User: The target is an excisionase family DNA binding protein from Desulfurobacteriaceae, possibly just one domain of it: MPKELFNVKVYSVKEIARLLGKSESTIRRYIYDGQLGAIQIGREYLIPESELFAFIKKNQTKPNIWR

The starting binder is a nanobody, numbered sequentially along its chain: QVQLVESGGGSVQAGGSLRLSCAASGNTDNIYVFGWFRQAPGKEREGVAALDSLQRKTYYADSVKGRFTVSLDNAKNTVYLQMNSLKPEDTALYYCAAASLVPPDEALDPSKYKYWGQGTQVTVSA

The two are predicted to dock like this:
Amino acid sequence: MPKELFNVKVYSVKEIARLLGKSESTIRRYIYDGQLGAIQIGREYLIPESELFAFIKKNQTKPNIWR
Amino acid sequence: QVQLVESGGGSVQAGGSLRLSCAASGNTDNIYVFGWFRQAPGKEREGVAALDSLQRKTYYADSVKGRFTVSLDNAKNTVYLQMNSLKPEDTALYYCAAASLVPPDEALDPSKYKYWGQGTQVTVSA
Repeated sequence: MPKELFNVKVYSVKEIARLLGKSESTIRRYIYDGQLGAIQIGREYLIPESELFAFIKKNQTKPNIWR
Repeated sequence: QVQLVESGGGSVQAGGSLRLSCAASGNTDNIYVFGWFRQAPGKEREGVAALDSLQRKTYYADSVKGRFTVSLDNAKNTVYLQMNSLKPEDTALYYCAAASLVPPDEALDPSKYKYWGQGTQVTVSA
């Protein structure tokens, strides 16, 4: 029956690309280089939300006050 | 686990200005998107303005472009909505909302936001 997988957000490469404003090939490079943690199932990557947030914190500059 | 508290609402004559504030507290560590929404009596809640601090972009409903400005003071964890040239049709209950991440084309979609404030009333008289 359904379990923690339905309560744990995972993202596809396409979704990450949209959220970060990058190309899918760029996201795959981050995974290949070990910068973005992912689970590989066949030819697809599933990125746990915790790995996405860890990646963002490691690579994000602080936002400025936007006008 | 994130609390949002709006303030700054009130009554003003048409043409006037108000600045709404939204103080965020709790675990804001992974919160990158803030939105302002409004709901007038008998109408659906609608997106007014949003700020994506990760992508450094702001979004506005067509009805408020050029009149409203959303901003973030990250040191205070406070989001502002400066409302200028107010019109009677701007009368509504205004809500602050927050989310971790929202796709850019969905920044004004209320269903994409997880945390919500209680709202602050803005009333614009003719």

Where do they meet?

Advisor: The site spans helical target residues, including R18, L19, F53, I56 and K57, and a loop running from Q60 to R67. The binder's CDR1 lies against F53, I56 and K57, its CDR2 reaches the loop, and its CDR3 covers R18, L19 and F53. All the structures and effects described here come from computer predictions of the interface, not from measurements.

User: Say we engineer P103→Y into the binder. Is the prediction a gain, a loss, or no real change in binding?

Advisor: A predicted gain. Both proline and tyrosine at this CDR3 position rest against the target's R18 and L19, but an aromatic ring probably offers more surface to the leucine and the arginine's long side chain. The binder's Q55 also gains a hydrogen bond to the R18 backbone, though its E106 loses a salt bridge and its L101 some packing. This becomes the working design.

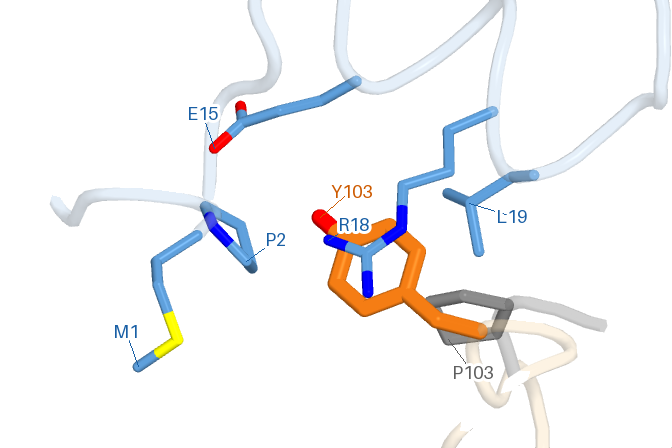
P103→Y near the target's R18 and L19, with the old side chain gray, the new one orange and target residues blue. Here and below, any dashes link polar atoms that lie close in one sampled model; the discussion ignores those that don't recur across predictions.

User: Is the Q55→Y variant predicted to be the better binder here?

Advisor: No, it is predicted to be worse. Q55, in CDR2, hydrogen-bonds to the backbone of the target's R18 and L19 and touches L19 and L20. Tyrosine gives all that up for a contact with G21, which suggests that this spot suits a slim amide able to reach the backbone. Q55 stays.

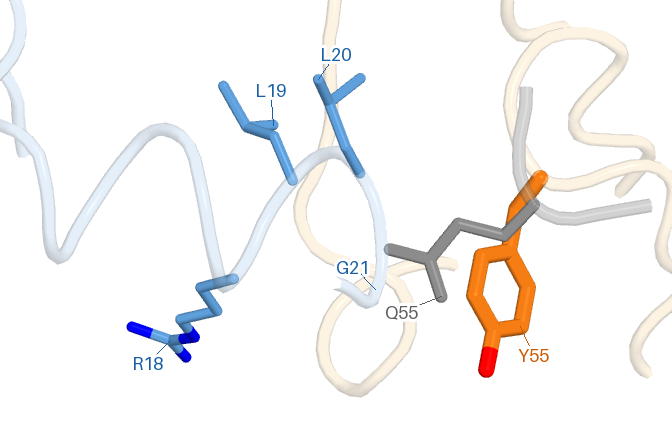
Q55→Y beside the target's R18, L19, L20 and G21.

User: Is the pair Y32→W and L51→I neutral as far as binding goes?

Advisor: No, it is predicted to be beneficial. In CDR1, Y32 lies against the target's F53 and I56. The larger tryptophan keeps both, extends to K57 and Q60, and hydrogen-bonds to Q60. In CDR2, isoleucine meets the target's W66 just as leucine does. The visible gains center on W32, but the mutations arrive together, so neither can take sole credit. Both enter the working design.

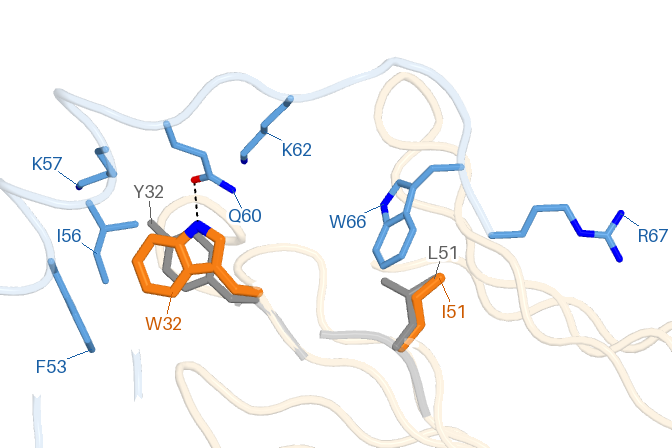
Y32→W and L51→I with the target's F53, I56, K57, Q60 and W66.

User: Is binding to the target preserved with W32→F and R56→G?

Advisor: Yes, it is essentially preserved in the prediction. Phenylalanine still covers the target's F53, I56 and K57 but loses Q60. Glycine in CDR2 gives up the arginine's hydrogen bond to the target's T61 and its packing against P63 and W66. The binder shifts, and new CDR3 contacts with the target's Y11 and L19 may compensate. Neither mutation is kept.

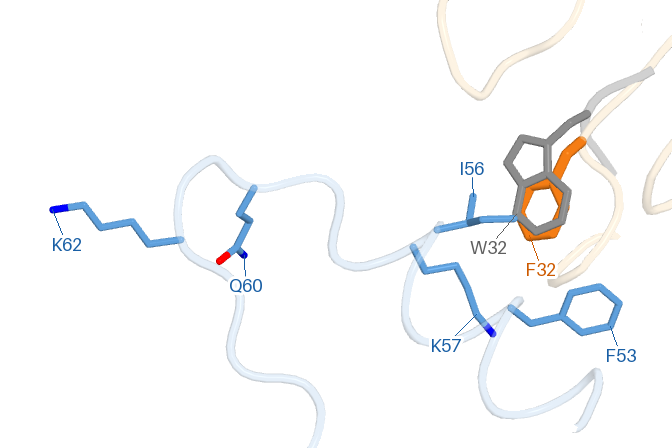
W32→F among the target's F53, I56, K57 and Q60.

User: Say we introduce N30→D and T58→Y. Gain, loss, or no real change?

Advisor: No real change is predicted. At CDR1 position 30, aspartate keeps the contact with the target's F53 and turns a hydrogen bond to its K57 into a salt bridge. In CDR2, T58 touches the target's R67, whereas tyrosine finds no lasting partner. The effects could cancel, or both could be small. The working design stays as it is.

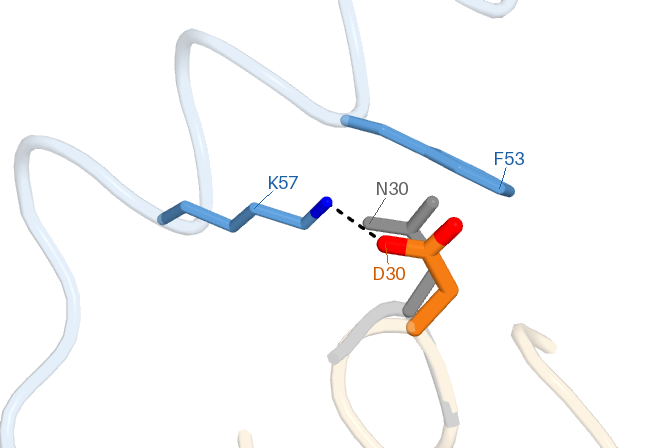
N30→D next to the target's F53 and K57.

User: Is V102→R expected to make a better binder?

Advisor: No, a worse one is predicted. Valine and arginine at this CDR3 position both only graze the target's L19, so the contacts do not explain the drop. V102 is retained.

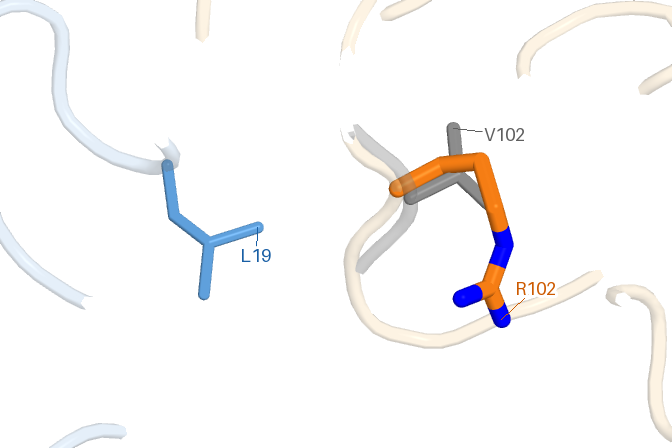
V102→R near the target's L19.

User: Is Y103→R a neutral change?

Advisor: No, it is predicted to be detrimental. Arginine still touches the target's R18 but loses the tyrosine's contact with L19, and it brings two positive charges close together. Repulsion and lost hydrophobic packing probably both contribute, and the mutation is dropped.

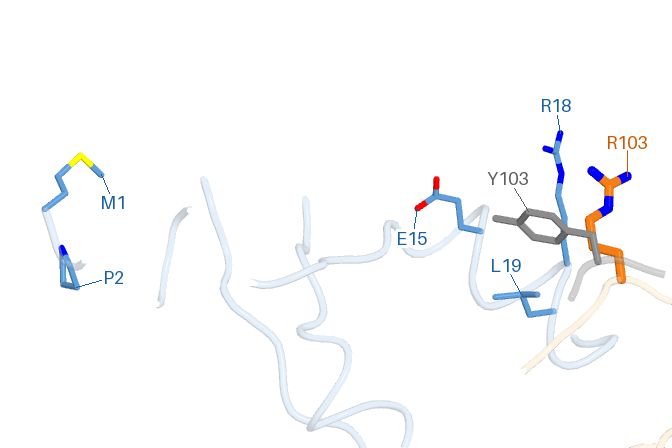
Y103→R with the target's E15, R18 and L19.

User: Is binding preserved with W32→F alone?

Advisor: Yes, predicted binding is about the same. The smaller ring keeps the target's F53 and I56 while losing K57 and Q60. Meanwhile the binder's S53 gains a backbone hydrogen bond with Q60, and CDR3 picks up contacts with the target's E15 and R18, which may offset the loss. With no advantage to the swap, W32 stays.

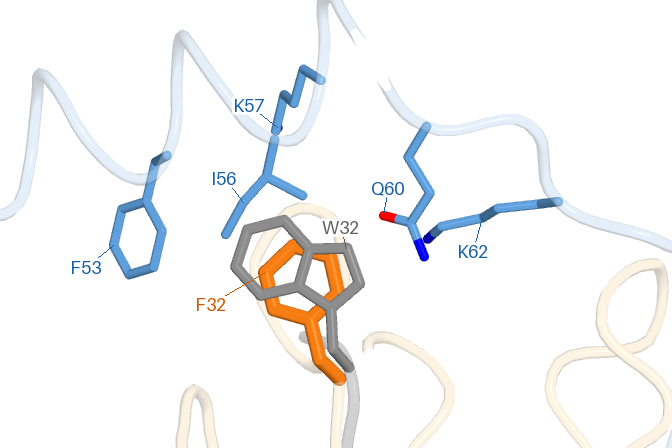
W32→F against the target's F53, I56, K57 and Q60.

User: Say we put in Y103→F. Does binding gain, lose, or hold steady?

Advisor: It gains, according to the prediction. Phenylalanine keeps the tyrosine's packing against the target's R18 and L19 and adds P2 and E15. The tyrosine hydroxyl has no hydrogen bond to the target, so removing it plausibly lets the ring settle more closely at little cost. F103 joins the working design.

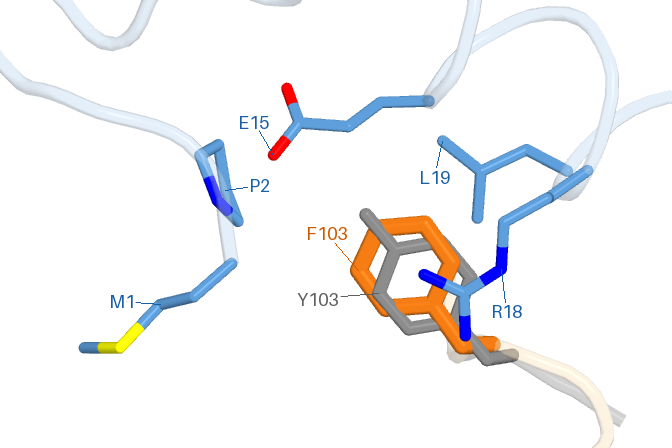
Y103→F amid the target's P2, E15, R18 and L19.

User: Is the variant with N30→S and L54→E predicted to bind better?

Advisor: No, it is predicted to be far worse, and it cannot be placed reliably on the target. In the working design, N30 touches the target's F53 and hydrogen-bonds to its K57, while L54 in CDR2 lies against I56. Serine may be too short, and glutamate would put a charge against a hydrophobic side chain. The two effects cannot be separated, and both mutations are discarded.

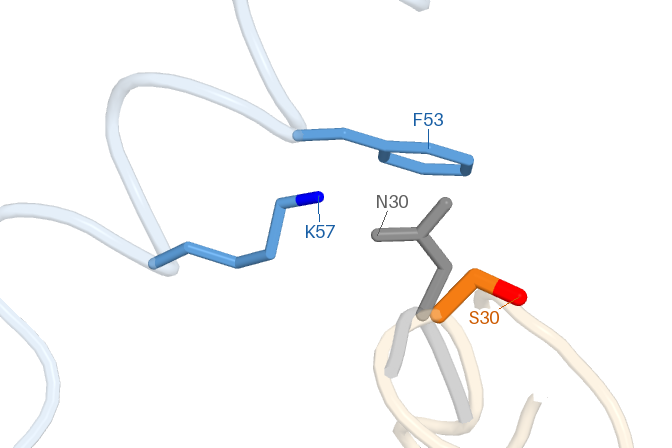
N30→S by the target's F53 and K57, with the variant laid onto the earlier design's pose.

User: Are D52→S and K57→M, both in the binder, neutral together?

Advisor: No, they are predicted to help. Both CDR2 positions only skim the target's W66 before and after, so direct contacts offer no explanation. Removing two charges may let the loop sit differently: the binder's S53 gains a backbone hydrogen bond with the target's Q60, R56 bonds to the T61 backbone, and L54 reaches L19. The binder's N30 and Q55 each lose a hydrogen bond in exchange. Both mutations go into the working design.

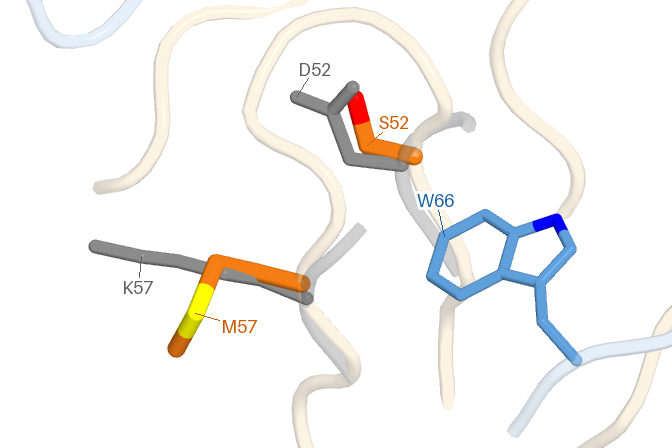
The binder's D52→S and K57→M near the target's W66.

User: Is binding preserved in the D105→G variant?

Advisor: No, predicted binding is reduced. D105, in CDR3, forms a salt bridge with the target's R18, and glycine makes no persistent contact. Losing that charge pair is the likeliest cause, although glycine may also loosen the loop. D105 stays.

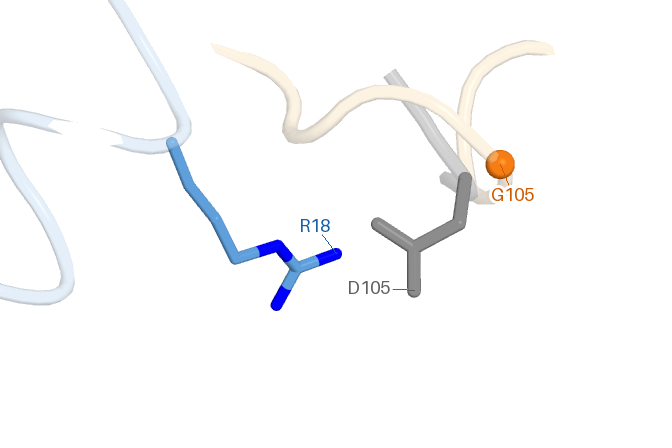
D105→G opposite the target's R18.

User: Say we make S100→A. Gain, loss, or no real change?

Advisor: A predicted loss. Either residue at this CDR3 position touches the target's F53, so the local contact does not account for it. Farther away, backbone hydrogen bonds disappear between the binder's S53, L72 and N74 and the target's Q60, W66 and N64, respectively. The serine hydroxyl may help hold the binder in a shape that supports them. S100 is retained.

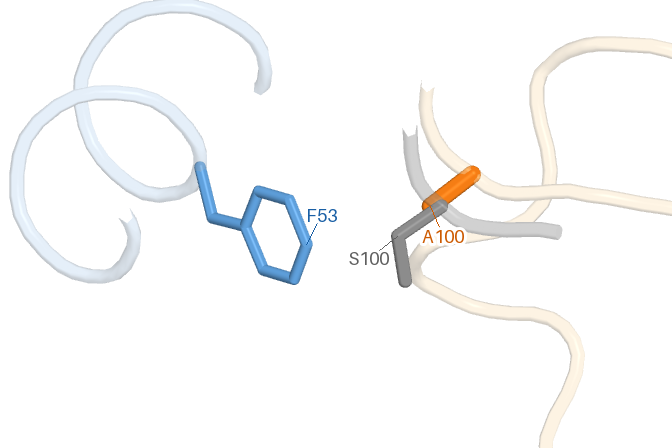
S100→A beside the target's F53.

User: Is F103→D predicted to give the better binder?

Advisor: No, it is predicted to be far worse. Aspartate forms a salt bridge with the target's R18 but gives up the ring's packing against E15, R18 and L19, and several CDR2 contacts vanish too. Since arginine also fares poorly here, the position seems to need a broad nonpolar surface more than a charge of either sign. F103 stays.

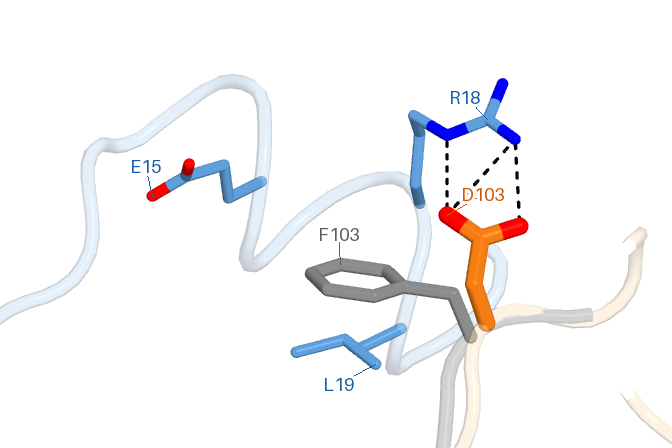
F103→D with the target's E15, R18 and L19.

User: Is combining L101→Y with F103→Y neutral for binding?

Advisor: No, it is predicted to be severely detrimental, with no trustworthy pose to inspect. In the working design, L101 of CDR3 nestles among the target's Y11, L19, E49, L52 and F53, and F103 covers E15, R18 and L19. Tyrosine at 103 is compatible with a bound pose in earlier designs, so suspicion falls on crowding at 101, though that mutation is not tested alone. Neither is kept.

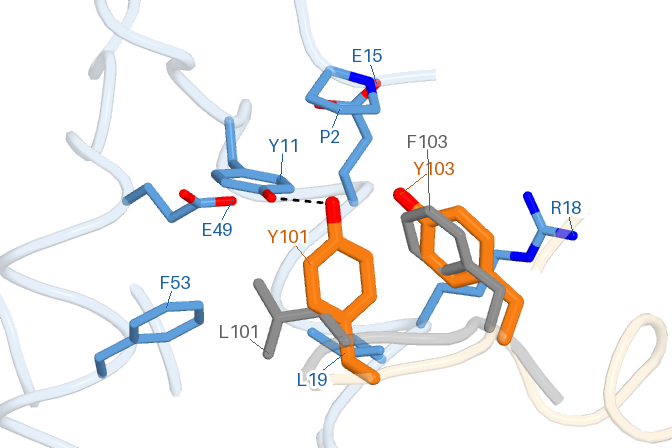
L101→Y and F103→Y with the target's Y11, E15, R18, L19, E49 and F53.

User: Is binding preserved if W32→F goes into the current working design?

Advisor: No, here it is predicted to be reduced. Phenylalanine still meets the target's F53, I56 and K57 but cannot hydrogen-bond to Q60. The binder's R56, L72 and N74 also lose hydrogen bonds to the backbone of the target's loop. The same swap is neutral in an earlier design, so the value of tryptophan seems to depend on how the rest of the binder engages that loop. W32 stays.

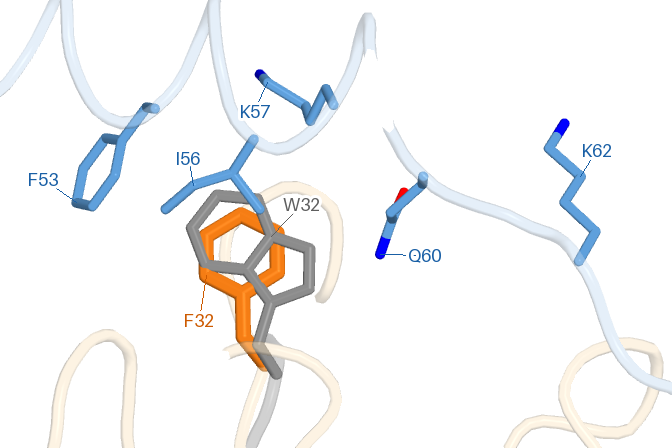
W32→F facing the target's F53, I56, K57 and Q60.

User: Which design comes out best overall?

Advisor: The one carrying Y32→W, L51→I, D52→S, K57→M and P103→F. It is predicted to bind far better than the starting nanobody, with moderate confidence in the modelled interface. Its sequence is: QVQLVESGGGSVQAGGSLRLSCAASGNTDNIWVFGWFRQAPGKEREGVAAISSLQRMTYYADSVKGRFTVSLDNAKNTVYLQMNSLKPEDTALYYCAAASLVFPDEALDPSKYKYWGQGTQVTVSA

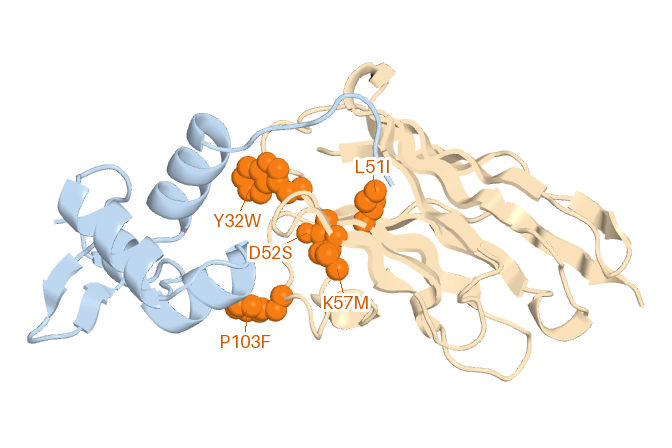
The final complex, with the target pale blue, the binder pale orange and side chains that differ from the start as orange spheres.

User: What does this target want from a binder?

Advisor: The predictions favor hydrophobic cover for its helices. That means phenylalanine at binder position 103 over the target's E15, R18 and L19, and tryptophan at 32 across F53, I56 and K57 with a hydrogen bond to Q60. Leucines at 101 and 54 fill out this surface, though they are only ever replaced alongside another mutation.

Around that core, the predictions favor specific polar partners: D105 for the target's R18, Q55 for the backbone of L19, and a serine at 100. Along the target's loop, the best design makes backbone hydrogen bonds through CDR2 and framework residues L72 and N74, with the uncharged pair S52 and M57 nearby.

They disfavor a charge of either sign at binder position 103, arginine at 102 and tyrosine at 55, and probably also a charge at 54 or a bulky ring at 101. A new salt bridge is not enough for a predicted gain when it costs the packing around it.